The starting design is a 65-residue minibinder that lays a strand alongside a strand of its target, an autophagy-related protein from Pentapetalae, and rests a helix against a neighboring target helix. Nothing here has been measured: the structures and all effects on binding are computed predictions.

Target sequence: MAKSSFKLEHPLERRLAESARIREKYPDRIPVIVEKAEKTDVPDIDKKKYLVPADLSVGQFVYVVRKRIKLSAEKAIFVFVKNTLPPTGALMSAIYEENKDEDGFLYMTYSGENTFGWSF

Starting binder sequence: QDEDEEEVEDGGSRWVVVPKFPPLRDVVRYAMAGDPESADMLAVFAQYDPELVRRARREVLREQQ

Structure prediction before any mutation:
């Protein structure tokens, strides 16, 4: 299983401390780590760390990611949580509460393919 | 004052601060008035949740009668 590069770069104790601090300072926002899936041809994202309004929808956040990576108009992206596409109408706060990591961050992965996490 | 007001620093780390979006109803209204960025937003939203966009469009049209 591929692991998040953010988790590889930062030990759990640091990640826990950072998420707790940022949640206290910005209580109306969700701390999200965004990373690119392996083996996809979509552009890299320039920043991994996002403070996302709790009332933002998943679909609105996907729009933010598209603009950040400057994706070609003909390409789609898919944003996954735990290898599953979340409902686009769901609030980011709801996704966070159900899917937050033990370190307090929500991890999301983007791909140009909708087959992330699918097995044959 | 930095020009990059969409980022904050905390503990030596930088975070992208995602702006709050206007209500979908307002995005629809702006797109109908000709705002190209709002139209682009609606196109993306419709790919993922066309019923939500359809409902919002109906509400705005009712308000404009």
């Amino acid at each position: 299983m591929a692991k998040s590069s953010f988790k590889l770069e930062h030990p759990l104790e640091r990640r826990l401390a950072e998420s707790a601090r940022i949640r206290e300072k910005y209580p109306d926002r969700i701390p999200v780590i965004v990373e690119k899936a392996e083996k996809t041809d979509v552009p890299d994202i320039d920043k991994k760390k996002y403070l996302v309004p709790a009332d933002l929808s998943v679909g609105q956040f996907v729009y933010v990611v598209r603009k950040r990576i400057k994706l070609s108009a003909e390409k789609a992206i898919f944003v996954f949580v735990k290898n599953t596409l979340p409902p686009t109408g769901a609030l980011m706060s709801a996704i966070y509460e159900e899917n937050k990591d033990e370190d307090g961050f929500l991890y999301m992965t983007y791909s140009g393919e909708n087959t992330f996490g699918w097995s044959f | 004052q930095d020009e990059d007001e969409e980022e904050v620093e905390d503990g030596g780390s930088r975070w992208v601060v995602v702006p709050k979006f206007p209500p979908l109803r307002d995005v629809v209204r702006y797109a109908m008035a000709g705002d190209p960025e709002s139209a682009d937003m609606l196109a993306v939203f419709a790919q993922y949740d066309p019923e939500l966009v359809r409902r919002a469009r109906r509400e705005v049209l009712r308000e404009q009668q």

Binder V16 and V18 form backbone hydrogen bonds with the target strand carrying K49 and L51. Binder W15 lies among target I22, P31, L51 and F105, while binder F21, M41, V44, F45 and Y48 cover the target helix around Y63.

Each variant is built on the best design so far, called the template. The first carries D2P, at a loop residue with no steady target contact. Compared with the template, it is predicted to preserve affinity. Proline is equally unengaged, which probably explains the indifference.

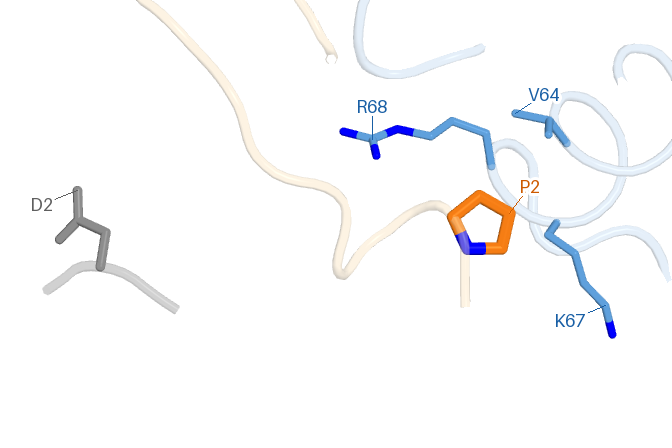
D2P near target V64, K67 and R68, with the old binder overlaid on the new pose; the old side chain is gray, the new one orange and target residues blue. Here and below, any dashes link polar atoms that lie close in one sampled model; a bond that most other predictions lack is treated as absent in the text.

E5D shortens another loop residue that lacks a lasting contact. The predicted consequence is preserved binding. Aspartate only grazes target R68, apparently too lightly to matter.

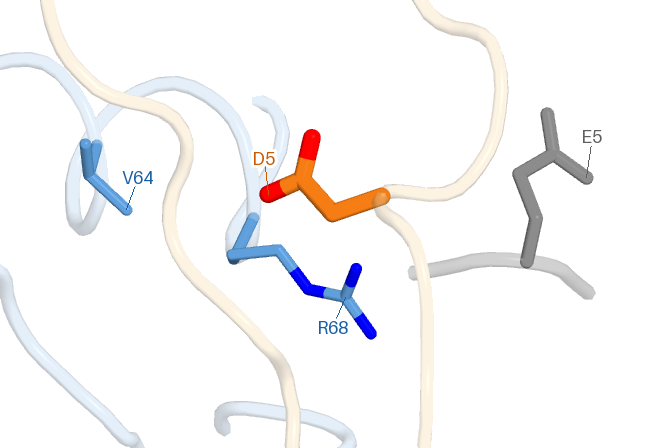
E5D near target V64 and R68, with the old binder overlaid on the new pose.

E7Y replaces a first-strand glutamate that forms a salt bridge with target R68. Should it be made, recognition is expected to continue unaltered. Tyrosine rests against target K47 and hydrogen-bonds to R68, plausibly compensating for the lost charge pair.

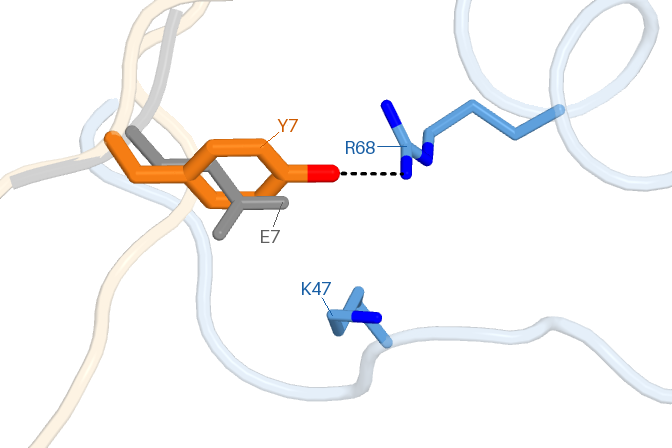
E7Y with target K47 and R68.

E7D shortens the same partner of target R68 while keeping its charge. Predicted affinity is unaltered. Aspartate pairs with target K47 instead, and binder E5 settles against target R68, suggesting that these basic residues accept several arrangements.

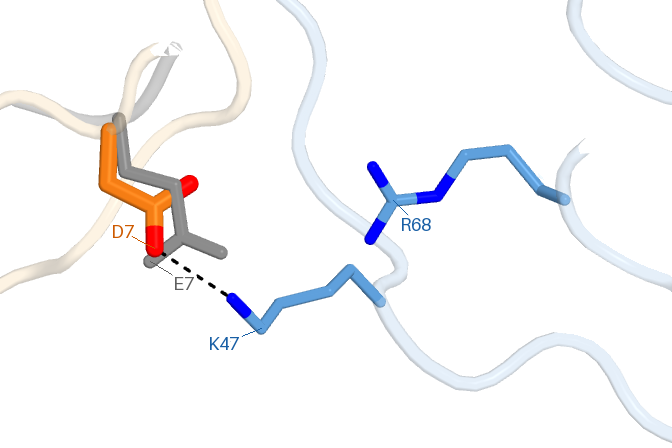
E7D with target K47 and R68.

E6I makes a loop position without stable target contacts hydrophobic. It is predicted to preserve the template's affinity. Isoleucine finds no steady partner either, so it probably buries little against the target.

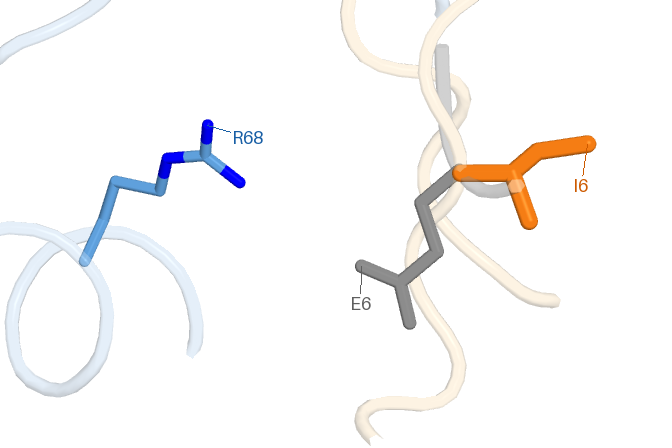
E6I near target R68.

E37R reverses a charge in the binder's second helix, where glutamate just brushes target Y63. The modelled consequence is preserved binding. Arginine makes the same marginal contact, so charge here seems unimportant.

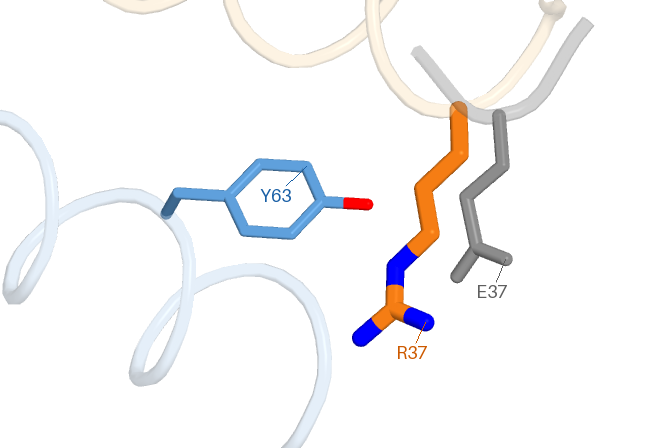
E37R beside target Y63.

K20Y replaces a loop lysine lying against target P53. With this substitution, recognition is expected to stay about the same. Tyrosine keeps that contact, reaches target D55 and hydrogen-bonds to target D28, while binder Y48 meets target L85. The added contacts do not explain the flat result.

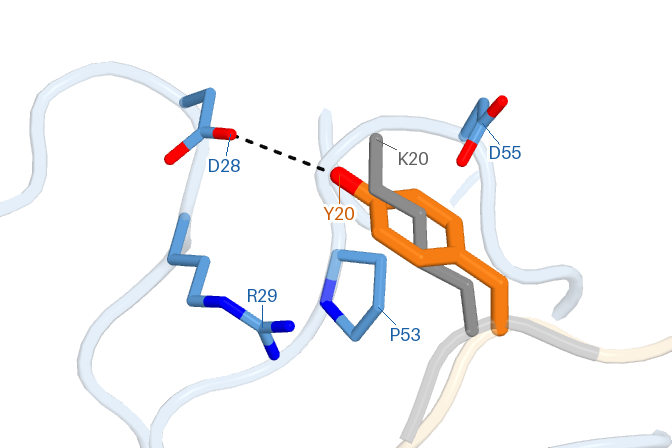
K20Y with target D28, R29, P53 and D55.

E7K and D10S together alter the first strand, where E7 pairs with target R68, and D10 pairs with target R21 and K25 and touches I22. Computed affinity is unaltered. K7 has no steady partner, S10 only skims the target, and binder R14 no longer sits near the like-charged target K47. Relieved repulsion may offset the losses, or these salt bridges may contribute little.

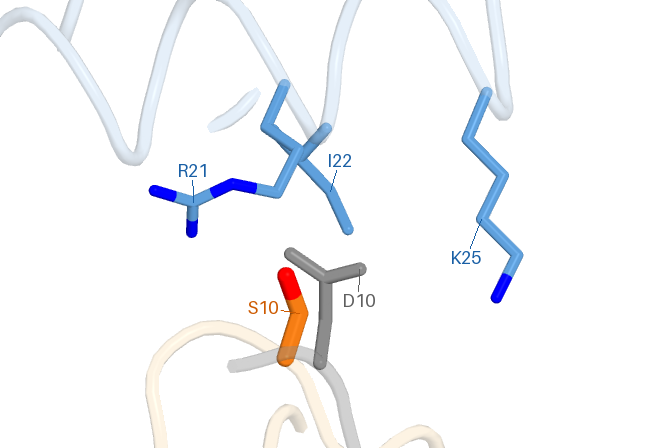
D10S with target R21, I22 and K25.

V16L enlarges a second-strand residue that contacts target K47, Y50 and R68. Relative to the template, it is predicted to preserve affinity. Leucine's side chain keeps only target Y50, and binder E7 loses its bridge to target R68. The backbone hydrogen bonds to target K49 and L51 persist and may be what matters most here.

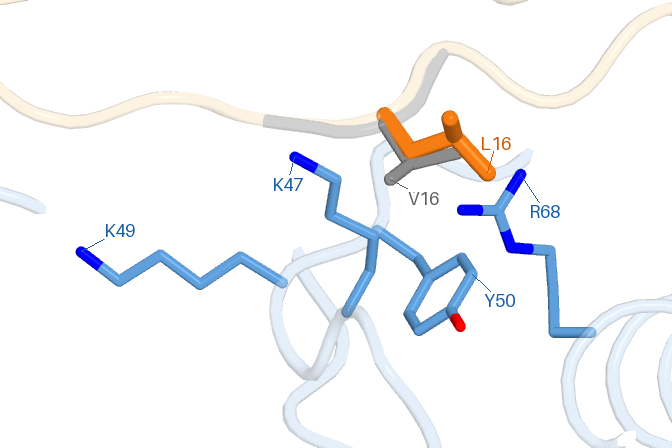
V16L with target K47, K49, Y50 and R68.

V44F places a ring in the second helix, where valine meets target Y63 and R66. The predicted consequence is preserved binding. Phenylalanine adds target V62, and binder D40 hydrogen-bonds to target Y63. Binder Y48 loses its own contact with V62, however, so packing may simply be redistributed.

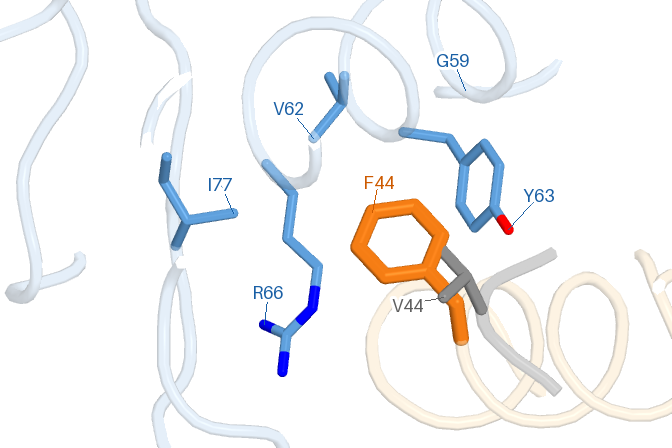
V44F with target G59, V62, Y63, R66 and I77.

E7D and V8T change the residues that pair with target R68 and lean on target Y26, respectively. Should both be made, recognition is expected to continue unaltered. Neither new residue holds a contact, and binder D10 lets go of target R21, I22 and K25. These first-strand interactions appear dispensable.

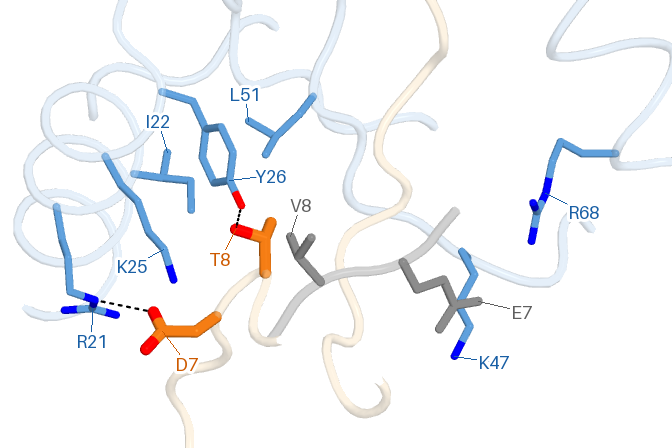
V8T and E7D with target R21, I22, K25, Y26, K47 and R68.

W15Y and M41Y alter both the tryptophan in the target's hydrophobic pocket and a helix methionine resting on target Y63. Predicted affinity is unaltered. Y15 retains the hydrogen bond to target E18 and the pocket contacts except P31, while Y41 adds target Q60. Binder F45 loses target Q60, and binder E7 and V16 lose target R68. A smaller aromatic ring seems adequate for the pocket, at least in this pairing.

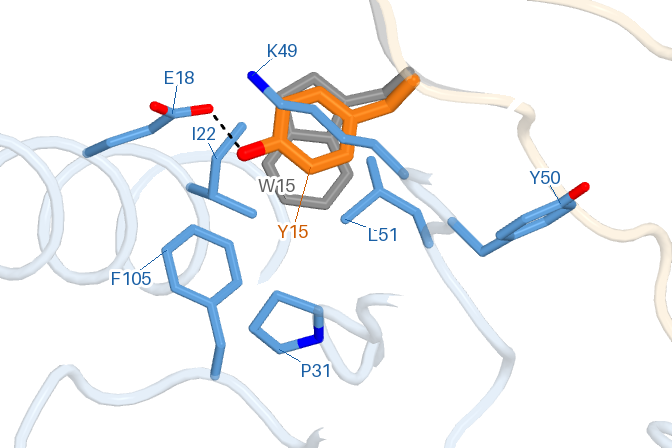
W15Y among target E18, I22, P31, K49, Y50, L51 and F105.

Q47M, still on the starting design, replaces a second-helix glutamine that has no persistent target contact. It is predicted to enhance affinity and becomes the template. Methionine reaches target A76, while binder M41 gains target Q60 and binder F45 gains target T88. A flexible nonpolar side chain probably extends the hydrophobic face and seats the helix more closely.

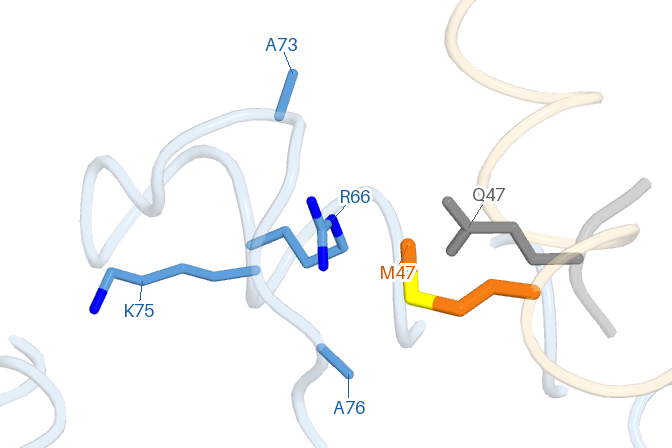
Q47M with target R66, A73, K75 and A76.

D40E lengthens an acidic residue in that helix that only grazes target Y63. The computed consequence is preserved binding, and the substitution is not kept. Glutamate lies against Y63 and forms a salt bridge with target K67, whose benefit may be cancelled by the cost of shedding water.

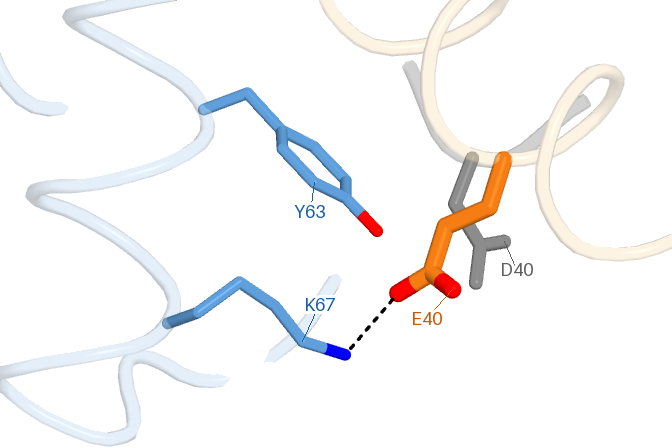
D40E with target Y63 and K67.

Y48L replaces a second-helix tyrosine that contacts target V62, I77 and F78 and hydrogen-bonds to the I77 backbone. Should it be made, recognition is predicted to improve greatly, and it joins Q47M in the template. Leucine gives up the hydrogen bond and sits against target V62, F78 and T88. This largely nonpolar patch probably accommodates a branched aliphatic side chain better than a long ring with a polar tip.

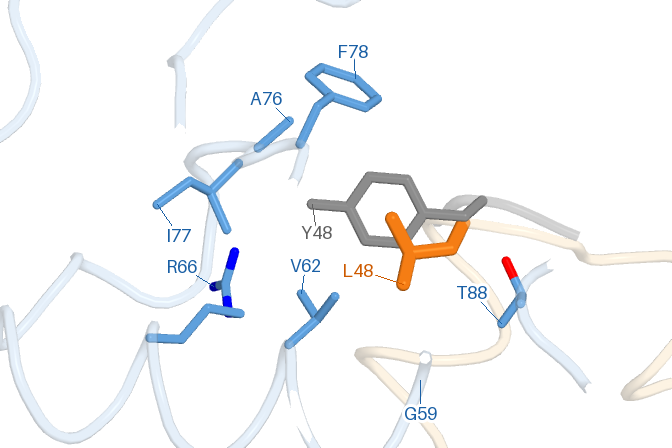
Y48L with target residues including V62, I77, F78 and T88.

D2P and D10V combine a change at the unengaged loop position with replacement of the aspartate that bridges to target R21 and K25 and touches I22. Predicted affinity is improved, and both are carried forward. P2 remains free, and V10 retains target I22 without the salt bridges. Binder W15 gains contact with target I33 and a hydrogen bond to target E18 that the preceding template lacks, while binder E7 loses its bridge to target R68. Nonpolar packing beside the tryptophan pocket is a plausible cause, since D2P alone and the variant containing D10S are neutral, but no variant isolates D10V.

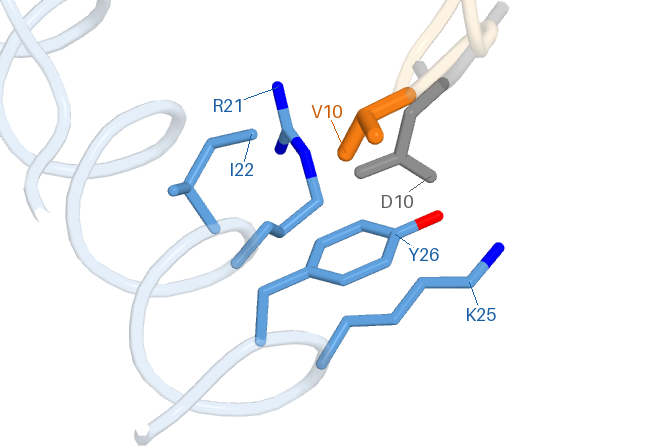
D10V with target R21, I22, K25 and Y26.

E7D and L48V shorten a glutamate now paired with target K47 and a leucine now resting on target V62 and T88. Compared with the template, the pair is predicted to reduce affinity sharply and is not kept. D7 preserves the salt bridge, but V48 reaches only T88. Binder V44 also loses target V62, and binder P22 and M41 lose target Q60, although binder E37 gains a bridge to target K67. Because E7D alone is neutral on the starting design, the likelier explanation is that valine is too short to fill the patch, loosening the helix.

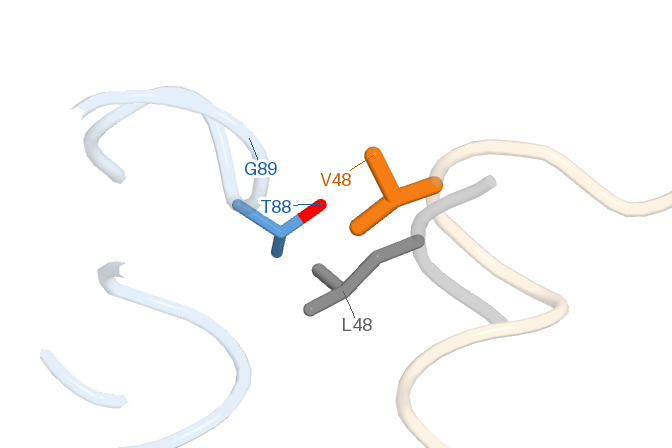
L48V near target T88 and G89, with the old binder overlaid on the new pose.

The best design overall carries D2P, D10V, Q47M and Y48L. It is predicted to bind far better than the starting design, and its interface is modelled with confidence.

Final binder sequence: QPEDEEEVEVGGSRWVVVPKFPPLRDVVRYAMAGDPESADMLAVFAMLDPELVRRARREVLREQQ

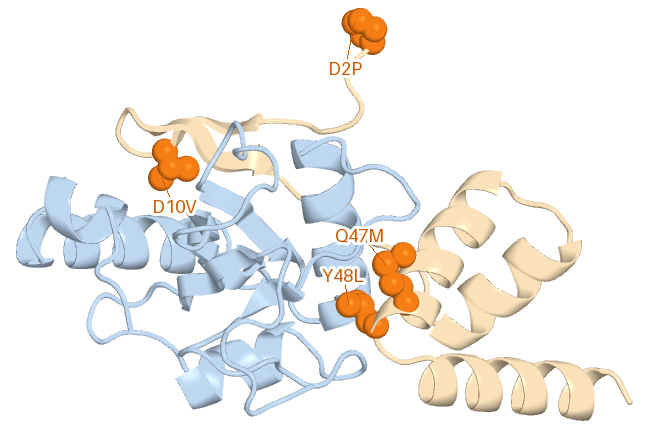
The final complex, with the target pale blue, the binder pale orange and side chains that differ from the start as orange spheres.

The predictions favor a binder that combines strand pairing with a close-fitting nonpolar helix face. Binder positions 16 and 18 supply backbone hydrogen bonds to the target strand, with valine or leucine tolerated at 16. An aromatic residue at 15 fills the pocket lined by target I22, L51 and F105, and valine at 10, alongside proline at 2, is favored next to it. Binder V18, F21 and F45 provide hydrophobic contacts in both the starting and final designs, though no variant tests them.

The clearest predicted gains lie on the helix: methionine at binder position 47 against target A76 and, above all, leucine at 48 against target V62 and T88. Fit appears critical at 48, where the bulkier tyrosine and probably the shorter valine are best avoided. Adding or rearranging peripheral salt bridges, or changing only loop residues that do not engage the target, brings no predicted benefit.